The target is a host attachment protein from Pseudomonadota, possibly a single domain of it: MQKHDLILIANSIEARLYTRAPGHALLVPLDSLAQDSEARRKPSEQGPDRPGHGSKDNRPGGVNFAPRIDPRHKLHLQFADRLSKRIDQELSGGRCGRIAVFAGSPFLGELKSRLSQAAAKALCTALDVDLTHLPIGEIQQRVRNALPPAAAAGA

The starting design is a 78-residue minibinder: GLIPIPGETPGERARLAFQARELLEQFREAETDEERIEVLGIFVRFNPDQPAFAELYERYRNGVSAEEIARLLREVIN

Predicted starting complex, target first:
């Protein structure tokens, strides 16, 4: 049974999922996902009260106060969970053998931490770059460079 | 516009629209009839449950112009 590559192009708020047949460079779109509109539109009422209470000098090595709460981090992890489940749907169909992920940090790390053991085992390439705004031709070139297509089955 | 097919869910319709938008982009970037035929054929092969793609593929193979295929794709999107 010949298997496809699965390509995820994502950031913390949106993602596009593609497949690519062995021996081909063309990315075929499977699905797109976006963070919940409610989560994107309204930060929680529990947001930090007054960030920035501290020095803003340009001192090297200076320690700045960090915000005590980042409610958007939870939303990023929830979105990463959705992406992981969507990837697993493709893996369970038996058609996918290799996965490549293109996502900017810190979201790339968050996503990798939520991948299933099967998805993590299939993950061949994980690159710290947000390609979600590029045209499909540029994305195809970047994907080909990072994960060259496998030979076609039966060749 | 496009008439909903019986049994189609909102999620299935949204996925079709995404797939059709990406197909349109790749179809318009292709430079030759051979490339356009391959783009359409690959989309049909990997989306066998999307009869709109098979219809566009057959029309293109039967001589419908690339501009008309692009127009029909926009109708599928909407």
């Amino acid at each position: 049974m010949q298997k496809h590559d699965l390509i995820l192009i994502a950031n913390s708020i949106e993602a596009r999922l593609y497949t690519r047949a062995p021996g081909h460079a063309l990315l075929v779109p499977l699905d797109s996902l976006a963070q919940d509109s409610e989560a994107r539109r309204k930060p929680s009422e529990q947001g930090p009260d007054r960030p920035g209470h501290g020095s803003k000098d340009n001192r090297p090595g200076g320690v700045n106060f960090a915000p005590r709460i980042d409610p958007r981090h939870k939303l990023h992890l929830q979105f990463a969970d959705r992406l992981s489940k969507r990837i697993d749907q493709e893996l369970s169909g038996g058609r996918c053998g290799r996965i490549a992920v293109f996502a900017g940090s810190p979201f790339l790390g968050e996503l990798k931490s939520r991948l299933s053991q099967a998805a993590a085992k299939a993950l061949c390439t994980a690159l710290d770059v947000d390609l979600t705004h590029l045209p499909i031709g540029e994305i195809q070139q970047r994907v080909r460079n990072a994960l060259p297509p496998a030979a076609a089955a039966g060749a | 516009g496009l008439i909903p097919i019986p049994g189609e869910t909102p999620g299935e319709r949204a996925r079709l629209a995404f797939q059709a938008r990406e197909l349109l982009e790749q179809f318009r970037e292709a430079e030759t009839d051979e490339e356009r035929i391959e783009v359409l054929g690959i989309f049909v092969r990997f989306n066998p449950d999307q009869p709109a793609f098979a219809e566009l593929y057959e029309r293109y193979r039967n001589g419908v112009s690339a501009e008309e295929i692009a127009r029909l794709l926009r109708e599928v999107i909407n």

The binder's first two helices face a site formed by target strands (Arg16 to Tyr18, Val28 to Ser32), loops (His24, Leu26, Leu27, Pro135) and helical residues (Ile136, Gly137, Gln140). All structures and binding effects here come from computation, not experiment. Each variant is made from, and compared with, the template, meaning the best design so far.

Q: Binder Phe18, in helix 1, rests against target Arg16, Pro29, Asp31 and Ser32. What does Phe18Tyr do?

A: It is predicted to diminish binding greatly, and no reliable complex emerges. The snug site may have no room for an added hydroxyl.

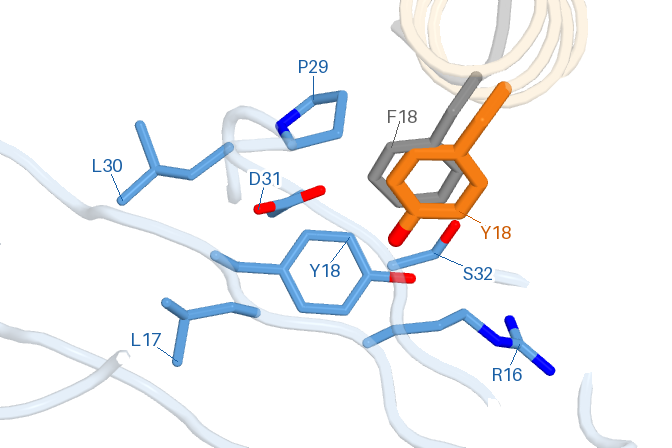
Phe18Tyr near target Arg16, Pro29, Asp31 and Ser32, with the old side chain gray, the new one orange and target residues blue. These views use one predicted model apiece and draw its polar contacts as dashes; the text follows the consensus of the predictions, so the two can differ.

Q: In helix 2, binder Phe46 touches target His4, Ala21 and Val28. How does Phe46Leu fare?

A: Computed binding goes up sharply, and this becomes the template. Leu46 makes no lasting contact, but binder Glu29 gains a hydrogen bond to the target's Gly137 backbone. Removing the ring may let the binder settle differently.

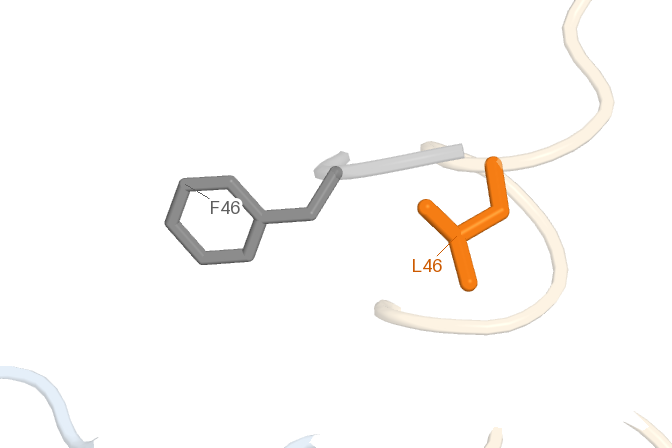
Phe46Leu, designs superimposed, with no target residue close enough to draw.

Q: Binder Val39, in helix 2, leans on target Leu26. What about Val39Tyr?

A: It scores below the template. Tyr39 keeps Leu26 and hydrogen-bonds to target Gln140, while binder Phe18 reaches target Leu30. However, binder Gln26 loses its Leu26 contact, perhaps displaced by the ring.

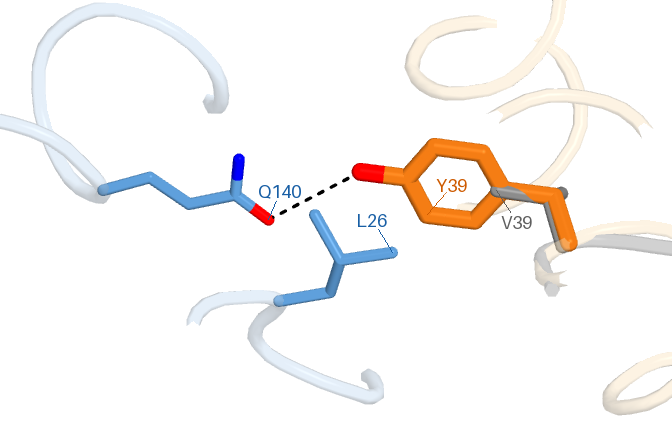
Val39Tyr with target Leu26 and Gln140.

Q: Binder Ile3 lies in a loop, without stable target contact. What follows from Ile3Leu?

A: Predicted binding is essentially unchanged, so the template stays. Leu3 likewise remains off the interface.

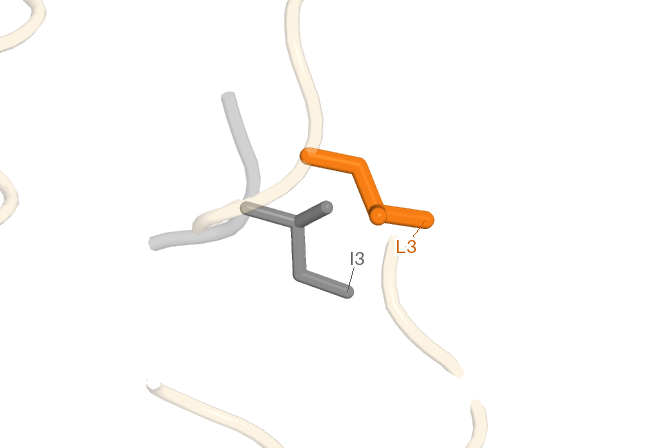
Ile3Leu, with no target residue in drawing range.

Q: In helix 1, binder Arg15 touches target Asp31, Gln26 touches Leu26 and Ile136 and hydrogen-bonds to the Leu27 backbone, and Glu29 bonds to Gly137. What does Arg15Tyr + Gln26Arg + Glu29Val do?

A: The predicted effect is strongly negative, with no dependable placement of the binder. Lost polar contacts could be responsible, but the changes cannot be judged separately.

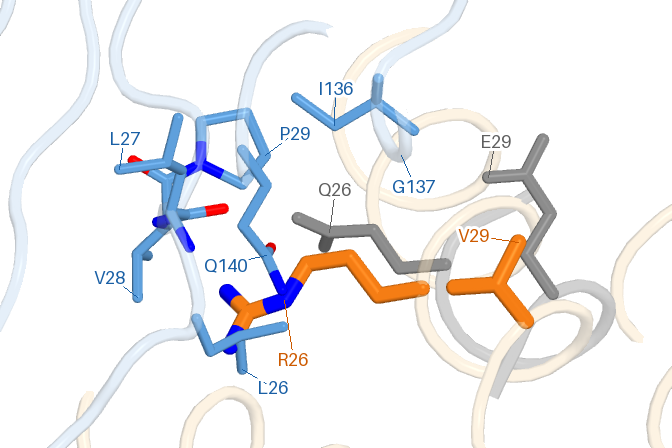
Gln26Arg + Glu29Val near target Leu26, Leu27, Ile136 and Gly137, designs superimposed.

Q: What if Gln26Glu alone alters the binder residue touching target Leu26, Leu27 and Ile136?

A: Computed binding goes down steeply, and the docking becomes uncertain. Glutamate has glutamine's shape but cannot donate a hydrogen bond to a backbone carbonyl, and its charge probably suits these greasy neighbors poorly.

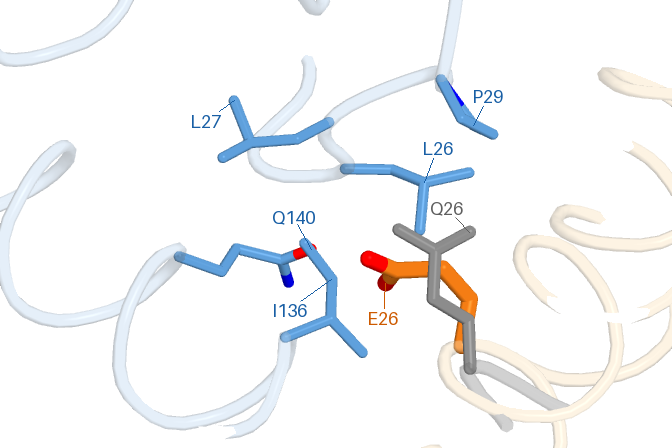
Gln26Glu near target Leu26, Leu27 and Ile136, designs superimposed.

Q: Returning to binder Val39, against target Leu26, how does Val39Lys compare?

A: It is predicted to diminish binding. Lys39 still touches Leu26, but binder Glu29 and Glu38 lose hydrogen bonds to target Gly137 and His24, and Leu23 leaves target Pro29. Binder Arg15 bonds to the target's Leu30 backbone but nears the like-charged Arg86. As with tyrosine, a longer side chain seems to shift the interface.

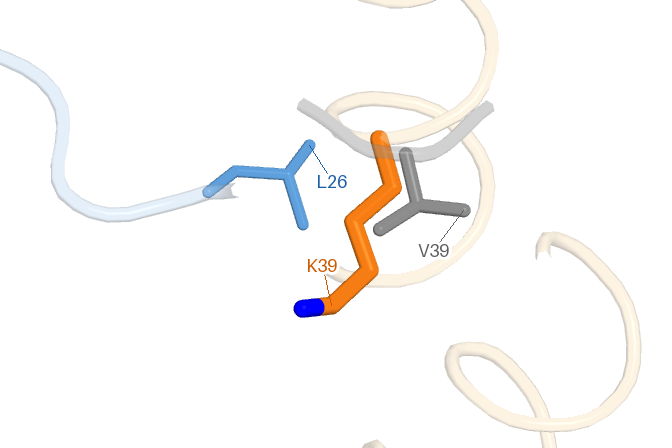
Val39Lys with target Leu26.

Q: In the template, binder Phe18 contacts target Arg16, Tyr18, Pro29, Asp31 and Ser32. What comes of Phe18Lys?

A: It scores far below the template and yields no trustworthy complex. Even with Asp31 nearby, a flexible, charged chain apparently cannot replace the flat ring.

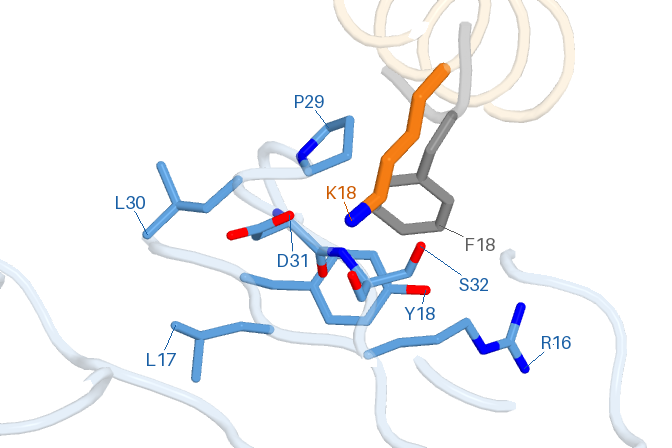
Phe18Lys near target Arg16, Tyr18, Pro29 and Asp31, designs superimposed.

Q: Near binder Phe18 and its target patch, Glu22 forms a salt bridge with target Arg16, hydrogen-bonds to Tyr18 and touches Pro29, while Glu25 touches Ile136. What does Phe18Leu + Glu22Pro + Glu25Tyr do?

A: Computed binding goes down heavily, leaving the binder's position unresolved. Proline may disrupt helix 1, though any of these changes could contribute.

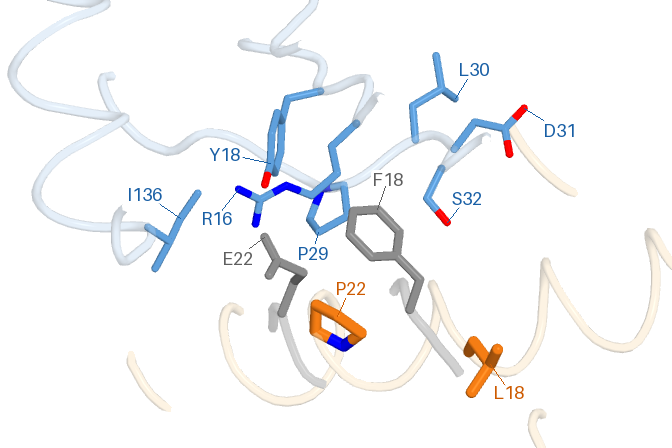
Phe18Leu + Glu22Pro near target Arg16, Tyr18 and Pro29.

Q: Binder Glu22 meets target Arg16, Tyr18 and Pro29, Glu25 meets Ile136, and Asn62, in helix 3, has no regular target partner. How does Glu22Thr + Glu25Ala + Asn62Ala fare?

A: It is predicted to boost binding, and all three changes enter the template. Thr22 gives up the salt bridge and hydrogen bond, nestling against Pro29 and Ile136. Ala25 only grazes Ile136, and Ala62 stays clear. Smaller, uncharged residues may suit this nonpolar patch, though no single change can be credited.

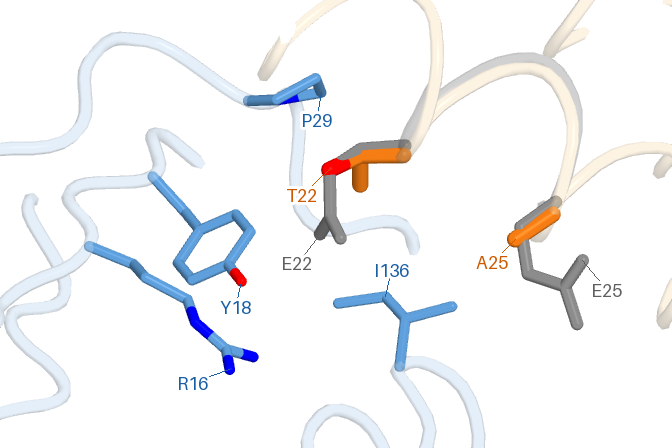
Glu22Thr + Glu25Ala with target Arg16, Tyr18, Pro29 and Ile136.

Q: Binder Glu29 bonds to target Gly137; in helix 2, Glu38 bonds to His24 and touches Leu26, and Ile42 touches Leu26 and Val28. What about Glu29Asp + Glu38Arg + Ile42Val?

A: It scores level with the template, which stays. Asp29 merely brushes Ile136 and Gly137, Arg38 keeps the His24 bond and lies against His24 and Leu26, and Val42 retains only Val28. These positions may be tolerant, or the effects may cancel.

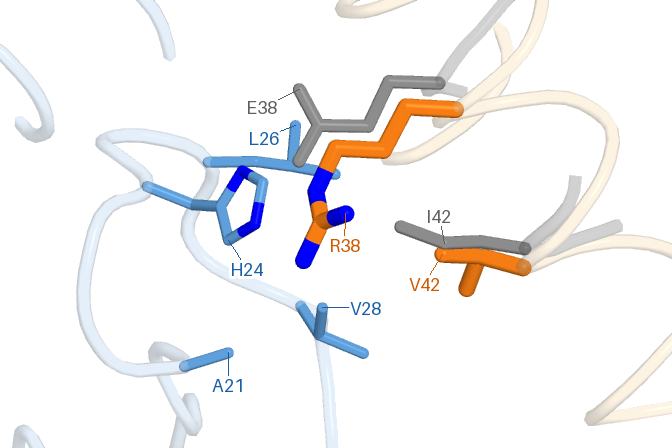
Glu38Arg + Ile42Val with target His24, Leu26 and Val28.

Q: Binder Gln26 now hydrogen-bonds to target Gln140 as well as the Leu27 backbone, between Leu26 and Ile136. What does Gln26Ile do?

A: The predicted effect is markedly negative. Ile26 still touches Leu26 and Ile136, but the hydrogen bonds vanish, and binder Val39 loses target Leu26. Nonpolar contact alone seems insufficient here.

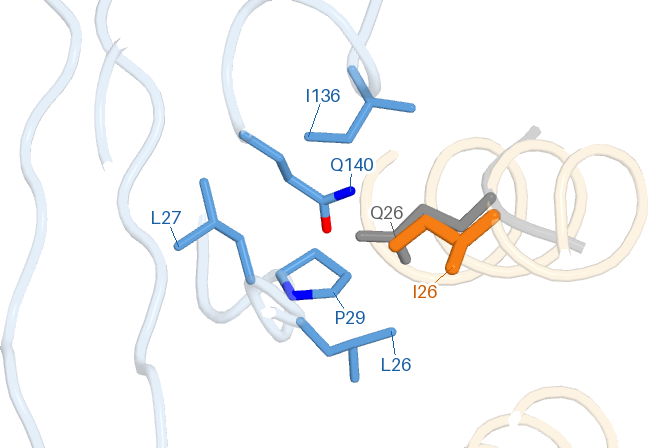
Gln26Ile with target Leu26, Leu27, Ile136 and Gln140.

Q: Binder Phe18 still lies against target Arg16, Tyr18, Pro29, Asp31 and Ser32. What does Phe18Leu do by itself?

A: It scores far below the template, without a credible bound arrangement. Leucine is hydrophobic too, so the ring's particular shape probably matters.

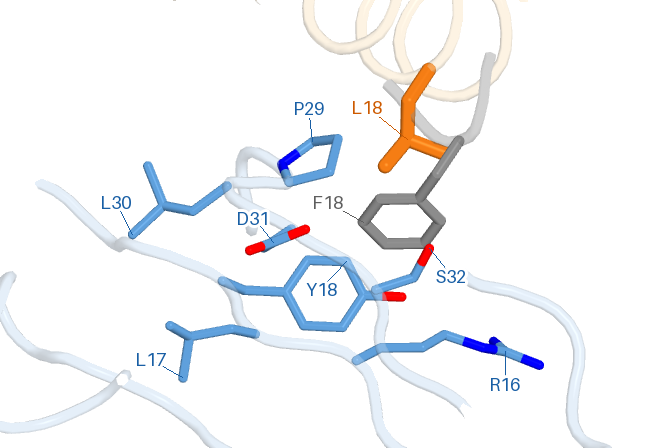
Phe18Leu near target Arg16, Tyr18, Pro29 and Asp31.

Q: Binder Tyr57, in helix 3, has no persistent target contact. What about Tyr57Arg?

A: Computed binding holds steady, and the template is kept. Arg57 also stays off the interface, which probably explains the indifference.

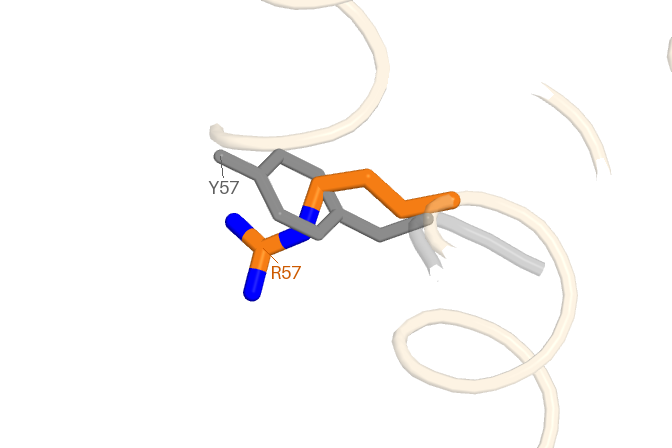
Tyr57Arg, with no target residue near enough to show.

Q: Binder Arg15 touches target Asp31, Ala25 grazes Ile136, and Glu38 meets His24 and Leu26. How does Arg15Leu + Ala25Leu + Glu38Gln compare?

A: It is predicted to diminish binding severely, and no convincing complex forms. Losing the positive charge near Asp31 or crowding position 25 could be responsible.

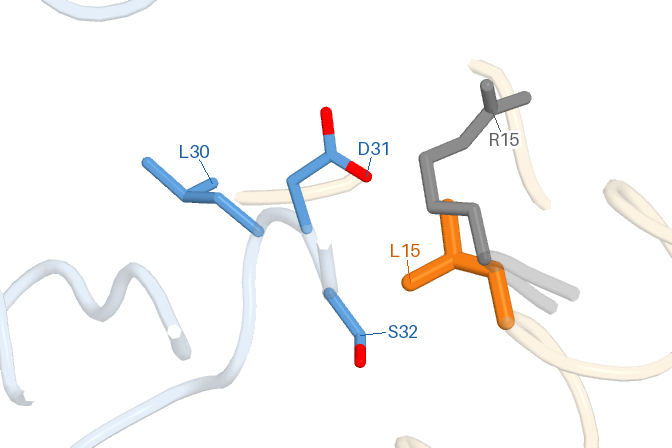
Arg15Leu near target Leu30, Asp31 and Ser32.

Q: In helix 1, binder Ala14 skims target Ser32 and Ala25 skims Ile136, while Glu38 bonds to His24 beside Leu26. What follows from Ala14Val + Ala25Tyr + Glu38Leu?

A: Computed binding goes down. Val14 still only skims Ser32, Tyr25 presses on Ile136, and Leu38 keeps Leu26 without the His24 bond. Binder Glu29 also loses its bond to Gly137. The polar losses may outweigh the added packing.

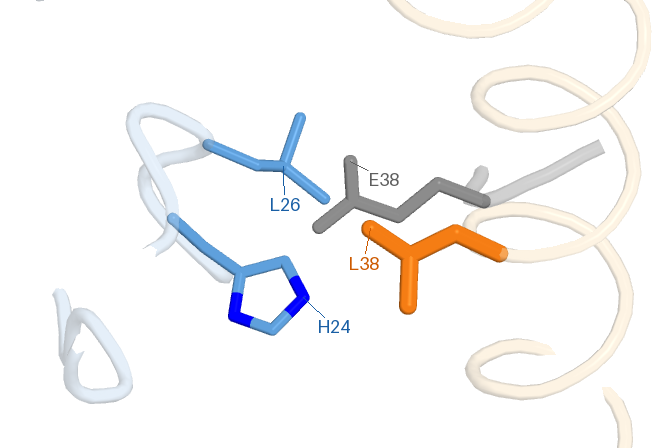
Glu38Leu with target His24 and Leu26.

Q: Binder Ala25 makes only light contact with target Ile136. What does Ala25Lys do?

A: The predicted effect is strongly negative. Lys25 sits more fully against Ile136, so the contacts do not explain the drop.

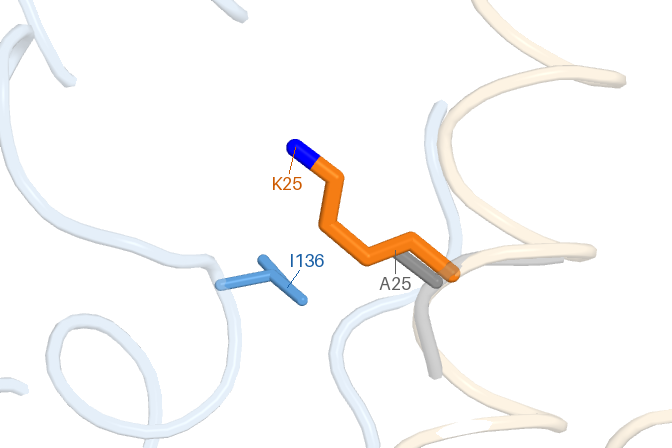
Ala25Lys with target Ile136.

The best design overall carries Glu22Thr + Glu25Ala + Phe46Leu + Asn62Ala, scores far above the start and has a confidently predicted interface: GLIPIPGETPGERARLAFQARTLLAQFREAETDEERIEVLGIFVRLNPDQPAFAELYERYRAGVSAEEIARLLREVIN

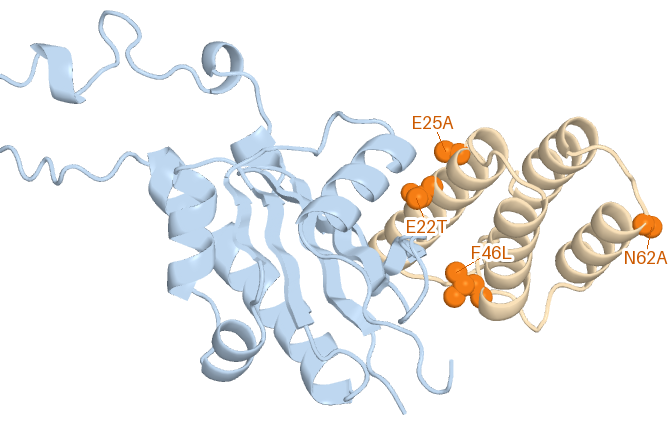
The final complex, target pale blue and binder pale orange, with side chains that differ from the start as orange spheres.

Against this target, the predictions favor a binder anchored by helix 1. Position 18 wants phenylalanine over target Arg16, Tyr18, Pro29, Asp31 and Ser32, rather than tyrosine, leucine or lysine. Position 26 wants glutamine, whose neutral amide bonds to the Leu27 backbone and Gln140, rather than glutamate or isoleucine. Small, uncharged Thr22 and Ala25 are favored as a pair near Pro29 and Ile136, and lysine at 25 is best avoided. Binder Arg15, Gln19, Leu23 and Glu29 add contacts but are never changed alone.

On helix 2, the predictions favor compact valine at 39 over tyrosine or lysine, and leucine at 46 over phenylalanine. A side chain at 38 that hydrogen-bonds to target His24 and an aliphatic one at 42 against Val28 appear compatible. Extra contact alone does not ensure better predicted binding, especially when it disturbs existing packing and hydrogen bonds.